The target is the Antitoxin SocA-like Panacea domain-containing protein.

Target sequence: MPDAKTVAQYIIAFFQKAGDPVSNLKLQKLLYYVQGWHLGLYGKPAFEGSFQAWVHGPVNPDVYHQYKAFRWNPINEEVATPTSISSELTRHIDEVLDVYGVDSGWELERRTHLEAPWIDARRGLPPDAESTEVISNESMAQFFKQQAAA
Starting binder: MSVEEKRARWRAREEERVLKKVEKMFPDAVPELEKLAAEGPSYDTPFERLKFFNKVKRAYEARMAREGRR

Backbone model:
Amino acid sequence: MPDAKTVAQYIIAFFQKAGDPVSNLKLQKLLYYVQGWHLGLYGKPAFEGSFQAWVHGPVNPDVYHQYKAFRWNPINEEVATPTSISSELTRHIDEVLDVYGVDSGWELERRTHLEAPWIDARRGLPPDAESTEVISNESMAQFFKQQAAA
Amino acid sequence: MSVEEKRARWRAREEERVLKKVEKMFPDAVPELEKLAAEGPSYDTPFERLKFFNKVKRAYEARMAREGRR
Repeated sequence: MPDAKTVAQYIIAFFQKAGDPVSNLKLQKLLYYVQGWHLGLYGKPAFEGSFQAWVHGPVNPDVYHQYKAFRWNPINEEVATPTSISSELTRHIDEVLDVYGVDSGWELERRTHLEAPWIDARRGLPPDAESTEVISNESMAQFFKQQAAA
Repeated sequence: MSVEEKRARWRAREEERVLKKVEKMFPDAVPELEKLAAEGPSYDTPFERLKFFNKVKRAYEARMAREGRR
């Protein structure tokens, strides 16, 4: 199973080749939905790494810090498409991008703010309060499994 | 329900959401997007569908800018 940075490289390359480079914000939300749906559909994580319940929604800190120099701007750094991702995982990632790739990072952030994994990990903090609380794979699996059954 | 059936239901729900999003944001583009969705085989990959969506979005935004609408 790949690490989060490898999956992030795949997503960045995908959007770069599509002519619509992704921002760090949108990258984080797409990573989150890749992991969440994988947990919900297959009962196991798609990649190594965890998400934290930041103000702007779920964030993988290692990936965030790698691309934070772009701030809110598109990541227009040239990134090679990884060759270490299985064809099965590639199909899953493409499916998530097909569904959520049309939304802005802001729209995806708002969506995560309405979903149990982020809400519960906030533990009653005000929406603008800083937090690094972990959004557990168990919490994500529970939510996305329910969504898959709806 | 099998994993494949769950995926199909998830996909159907989100495709409907995307069409409704387009209808609200770019009413003029809805017929073109529905035509391309109906053509299915021509746009078999998520990558090609996203490229098409972006092309339509850019064309719509350019039209709105020419007409003084934003």

Every structure and every verdict on binding below was computed, and none has been tested at the bench.

## Round 1: V18I

Introduced into this binder, V18I was predicted to be a large improvement for binding, so it became the running best. Position 18 lies on the binder's first helix, on the face turned toward the target. The original valine rested against the target's V102. The isoleucine kept that contact and added the target's V99, and the neighboring binder residue R11 also came to lie against V99. The likely reason is size: isoleucine is one carbon larger than valine, and here the extra bulk met another greasy side chain.

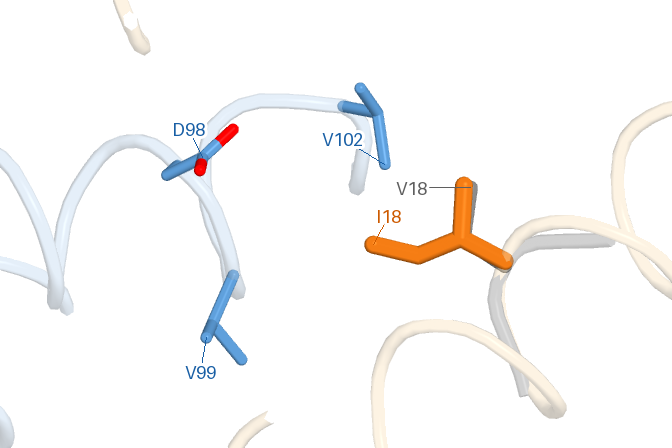
Close-up of V18I, with the old side chain in gray, the new one in orange and the target's D98, V99 and V102 in blue. Here and below, any dashes link polar atoms that lie close in one sampled model; a bond that most other predictions lack is treated as absent in the text.

## Round 2: P46H

Binding with P46H was predicted to hold about level, so the swap was not carried forward. Position 46 is on the binder's third helix, beside an acidic stretch of the target. The proline had sat against the target's D94 and D98. Histidine touched both, reached E95 as well, and formed a hydrogen bond to D98. Nearby, the binder's Y43 gained contact with the target's F14, and the binder's R49 with D98. On paper that is a richer interface, and the contacts don't explain why it brought no predicted gain.

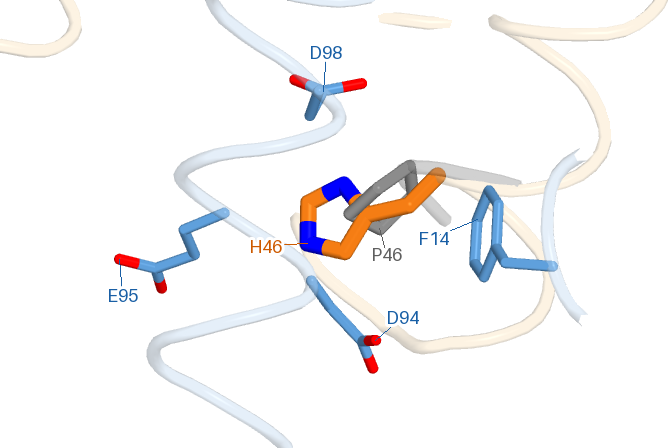
Close-up of P46H beside the target's F14, D94, E95 and D98.

## Round 3: F47L

With F47L in place, the binder was predicted to outbind the running best by a clear margin, and it took over that role. Position 47, also on the third helix, faces a small pocket formed by the target's F14, K17 and A18. Phenylalanine touched all three, and so did leucine. Elsewhere, the binder's R11 regained a salt bridge with the target's E95, and the binder's P46 came up against F14. Leucine is smaller and not aromatic, so it may simply fit this spot more comfortably, but the contact list alone can't show that.

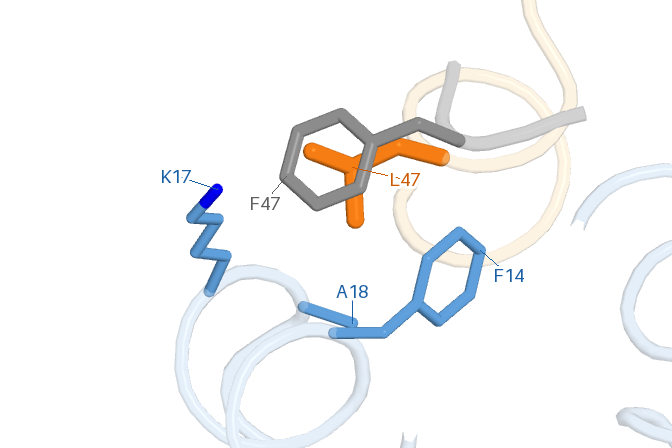
Close-up of F47L against the target's F14, K17 and A18.

## Round 4: S42G

The swap was S42G, and the binder was now predicted to bind the target about as before, so the running best stayed put. Residue 42 is in the loop leading into the third helix. Neither the serine nor the glycine made a lasting contact with the target. The one difference noted was at a distance, where the binder's W10 picked up contact with the target's L41. A side chain that touches nothing on the target has little to lose when it is removed, which fits the flat result.

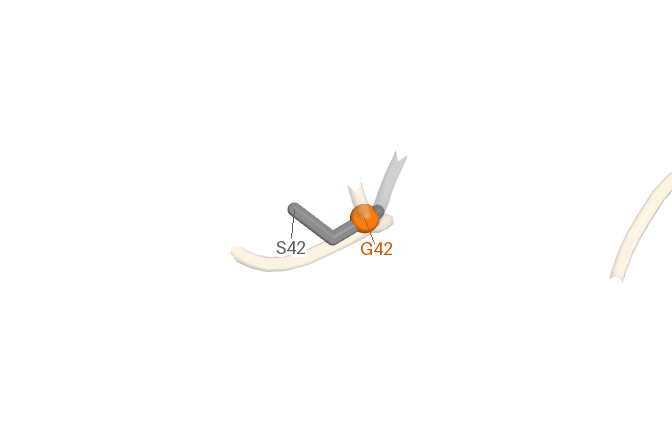
Close-up of S42G, where no target residue is close enough to be drawn.

## Round 5: E23A

Introduced into this binder, E23A was predicted to be a neutral change for binding, and it was not kept. E23 is on the first helix but had no steady contact with the target, and the alanine had none either. The binder's N54, far along the chain, gained a hydrogen bond to the backbone of the target's A18, without any visible benefit to the prediction. The swap removed a negative charge, but one that was apparently too remote from the target to matter.

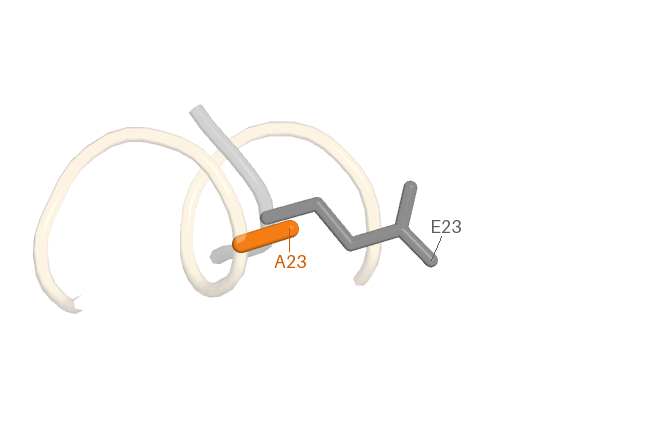
Close-up of E23A, where no target residue is close enough to be drawn.

## Round 6: A37Y

Binding with A37Y was also predicted to hold, and the running best did not change. Position 37 is on the binder's second helix, which contributes no listed contact to the interface. Alanine did not touch the target there, and tyrosine, though much larger and aromatic, did not reach it either. Bulk seems to help only where there is a target surface to meet.

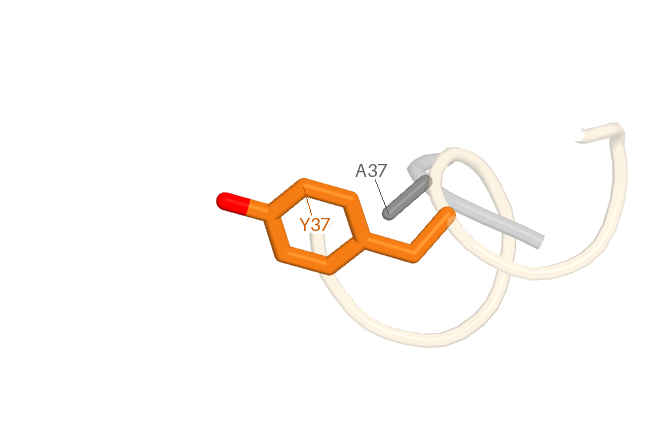
Close-up of A37Y, where no target residue is close enough to be drawn.

## Round 7: W10Y + I18V + L47Q

With W10Y + I18V + L47Q in place, the binder was predicted to underperform the running best, which was therefore retained. W10 is on the first helix, and had lain against the target's W37, V96 and V99. Tyrosine kept W37 and touched L41, but lost both valines. I18V undid the first round's swap and gave up V99 again. Q47 still met F14 and K17, and formed a hydrogen bond to the backbone of F14, but no longer touched A18. The binder's R11 also lost its salt bridge with the target's E95. Together the swaps made greasy contacts smaller or more polar, a plausible cause, though the round can't divide the blame among them.

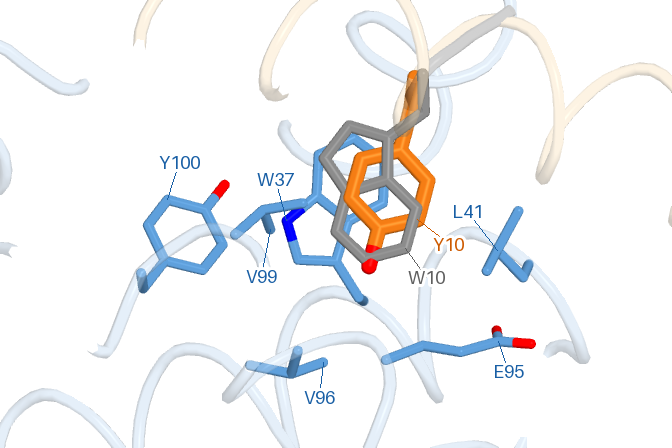
Close-up of W10Y, one of the three swaps, near the target's W37, L41, E95, V96, V99 and Y100.

## Round 8: R7F + R11Y + K51F

The swaps were R7F + R11Y + K51F, and the binder was now predicted to bind the target far less readily; the running best stood. On the first helix, R7 had paired with the target's E95 and rested on L41, while R11 had formed salt bridges with E95 and D98. On the third, K51 had sat against A18. The model could not place the new version reliably, so its contacts can't be read. All three swaps traded a positive charge for an aromatic ring, and losing charge opposite E95 and D98 probably hurt, but the share of each is unknown.

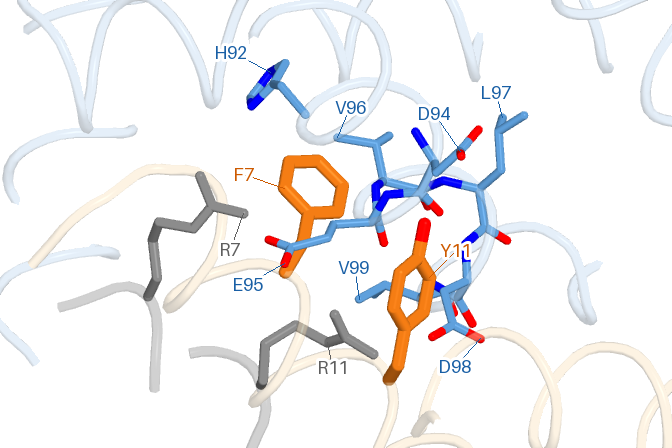
Close-up of R7F and R11Y, with the variant laid onto the earlier design's pose, near the target's E95, D98 and V99.

## Round 9: F53V

Introduced into this binder, F53V was predicted to be a setback for binding, and it was dropped. F53 is on the third helix, where its ring lay against the target's V102. Valine occupied the same place but only just reached that residue. The simplest inference is that valine is too small to fill the space the phenylalanine had filled.

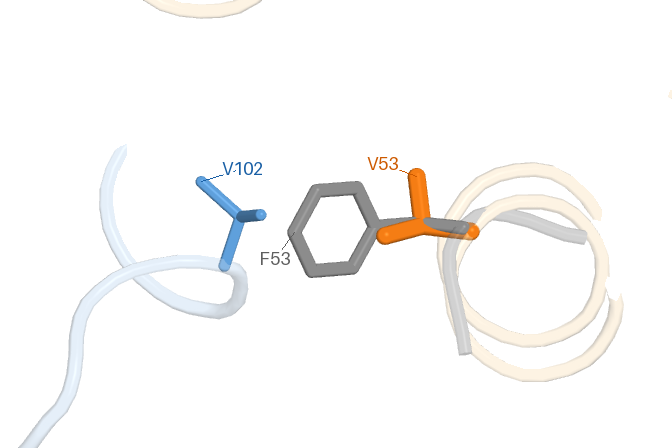
Close-up of F53V beside the target's V102.

## Round 10: L50E

Binding with L50E was predicted to worsen sharply, leaving the running best in place. L50, on the third helix, had been buried against the target's F14, F15 and A18. With glutamate there, the model docked the binder differently, and residue 50 ended up near W37 and V99 instead. A negatively charged side chain is poorly suited to a greasy patch built around two phenylalanines, which probably explains why the original arrangement was abandoned.

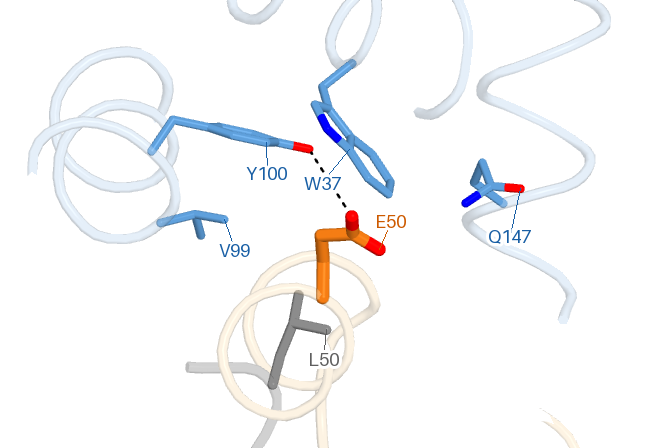
Close-up of L50E, with the old binder laid onto the new pose, near the target's W37, V99, Y100 and Q147.

## Round 11: R7E + E14D + R49Q

With R7E + E14D + R49Q in place, the binder was predicted to fall far short of the running best, which was kept. Before the swaps, the binder's R7 paired with the target's E95, E14 with R111, and R49 with D98. Afterward the model gave no pose firm enough to interpret. R7E would set a negative charge facing E95, and R49Q would remove the positive charge facing D98, so weakened charge pairing is a reasonable suspicion. E14D kept its charge on a shorter side chain, and its effect can't be separated from the others.

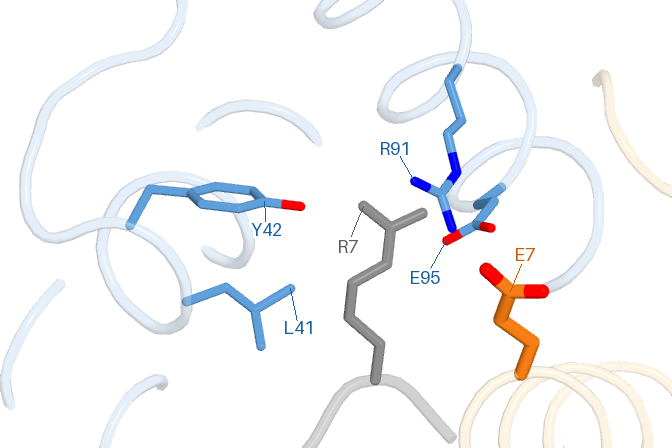
Close-up of R7E, with the variant laid onto the earlier design's pose, near the target's L41, Y42, R91 and E95.

## Round 12: F26N + S42G + P46A

The swaps were F26N + S42G + P46A, and the binder was now predicted to bind the target clearly more readily, becoming the running best. F26 is in the loop after the first helix and touched nothing on the target, before or after. G42 only just reached D94. A46 kept the proline's contacts with F14 and D98 but lost D94. The larger shift was in the binder's Y43, which now lay against the target's Y10, F14 and K17. Against that, the binder's K21 lost V102 and its N54 lost D20. S42G alone had been neutral in this same background, so the gain came from F26N, P46A or some combination; the contacts don't say which.

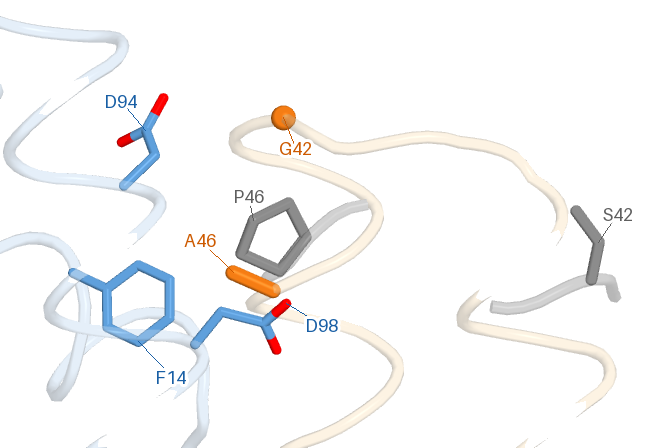
Close-up of P46A and S42G near the target's F14, D94 and D98.

## Round 13: A46T

Introduced into this binder, A46T was predicted to be a severe setback for binding, so the alanine stayed. A46 had rested against the target's F14 and D98. Threonine is a little larger and more polar, but the model found no dependable pose for it. Neither size nor polarity is a satisfying explanation, because proline and histidine had both been tolerated here in earlier backgrounds. The cause remains open.

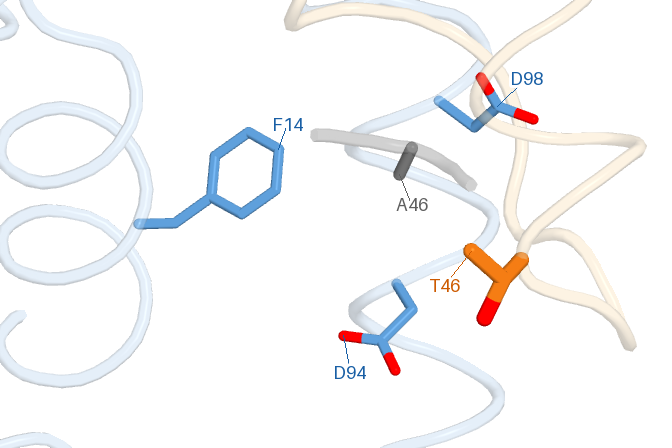
Close-up of A46T, with the variant laid onto the earlier design's pose, near the target's F14, D94 and D98.

## Round 14: Y43M

Binding with Y43M was predicted to worsen greatly, and the running best was left alone. Y43, at the start of the third helix, had touched the target's Y10, F14, K17 and D94, while its backbone formed a hydrogen bond to D94. With methionine, the predicted pose was no longer trustworthy. Methionine is greasy but has no aromatic ring, so the ring itself probably mattered among those neighbors.

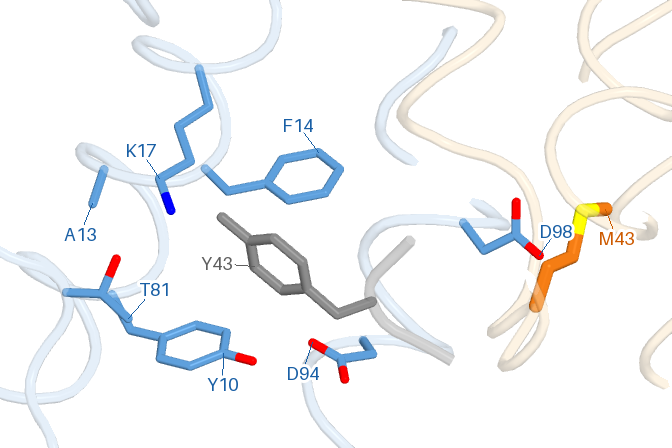
Close-up of Y43M, with the variant laid onto the earlier design's pose, near the target's Y10, F14, K17 and D94.

## Round 15: L47E

With L47E in place, the binder was predicted to underperform the running best by a wide margin, and the swap was discarded. This is the position where leucine had replaced phenylalanine, against the target's F14, K17 and A18. Glutamate left the model without a convincing pose. Its charge could in principle have suited K17, but that evidently did not make up for placing a charged group beside F14 and A18.

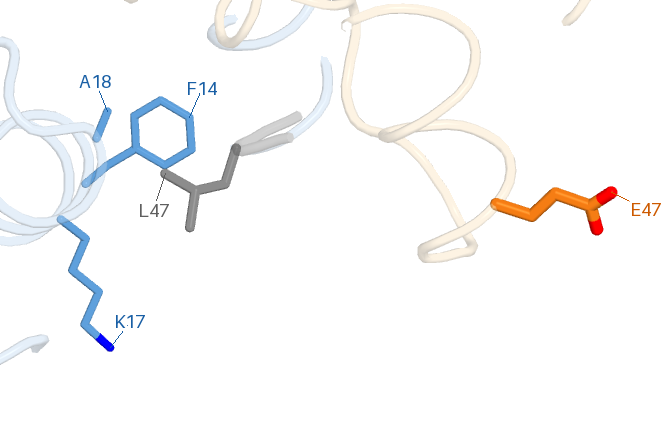
Close-up of L47E, with the variant laid onto the earlier design's pose, near the target's F14, K17 and A18.

## Round 16: R17E

The swap was R17E, and the binder was now predicted to bind the target far less readily, so it was not adopted. R17, on the first helix, had formed a salt bridge with the target's D103 and a hydrogen bond to the backbone of V99, despite lying near the like-charged R111. Once again the model offered no pose to rely on. Glutamate reverses the charge, so the attraction to D103 would become repulsion, and any compensation from R111 was apparently not enough.

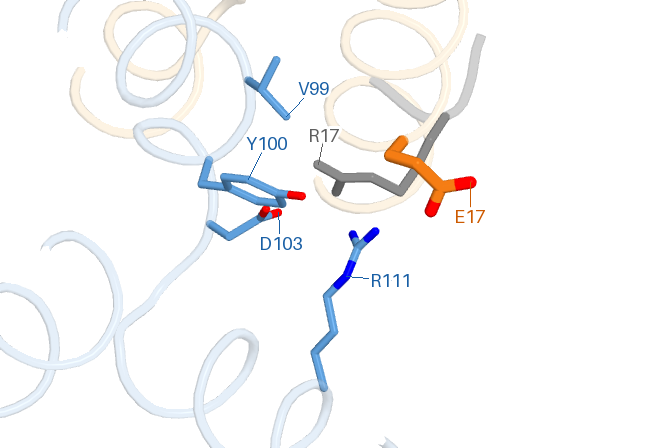
Close-up of R17E, with the variant laid onto the earlier design's pose, near the target's V99, Y100, D103 and R111.

## What this target wants

The best design overall was the one from round 12, which carries V18I, F26N, S42G, P46A and F47L and is predicted to bind far better than the starting binder.

Final binder: MSVEEKRARWRAREEERILKKVEKMNPDAVPELEKLAAEGPGYDTALERLKFFNKVKRAYEARMAREGRR

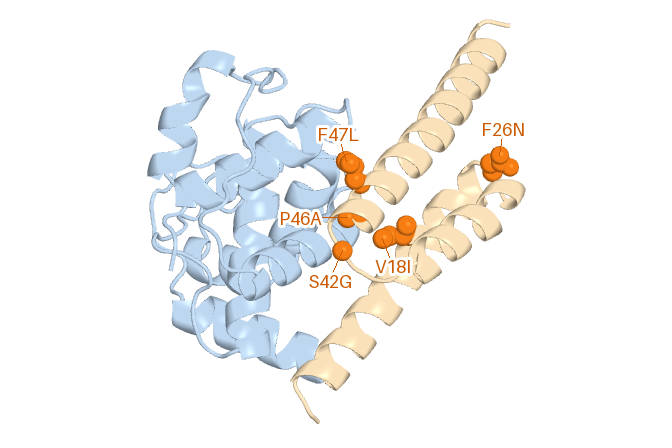
The whole final complex, with the target in pale blue, the binder in pale orange, and the side chains that differ from the start as orange spheres.

The predictions favor a binder that presents two helices, each combining greasy and charged side chains. On the first, position 18 should be greasy and fairly large, with isoleucine preferred to valine, to cover the target's V99 and V102. W10 is best left as tryptophan, though its replacement was tried only alongside other swaps. R17 should stay positive, opposite D103. R7 and R11 face E95, and R11 also faces D98; keeping them positive looks wise, but they too were changed only in groups.

On the third helix, positions 47 and 50 call for greasy side chains against F14 and its neighbors. Leucine is preferred to phenylalanine at 47, and glutamate is strongly disfavored at both. Position 53 wants the bulk of phenylalanine against V102, and position 43 wants tyrosine rather than methionine. R49 probably belongs opposite D98, on grouped evidence. Position 46 accepts alanine but not threonine, for reasons the contacts leave unclear.

What to avoid, then, is negative charge against the F14 patch or opposite the target's acidic residues, and shrinking the side chains that cover V99 and V102. Swaps at positions that don't touch the target, such as 23, 37 and 42, are predicted to change little on their own.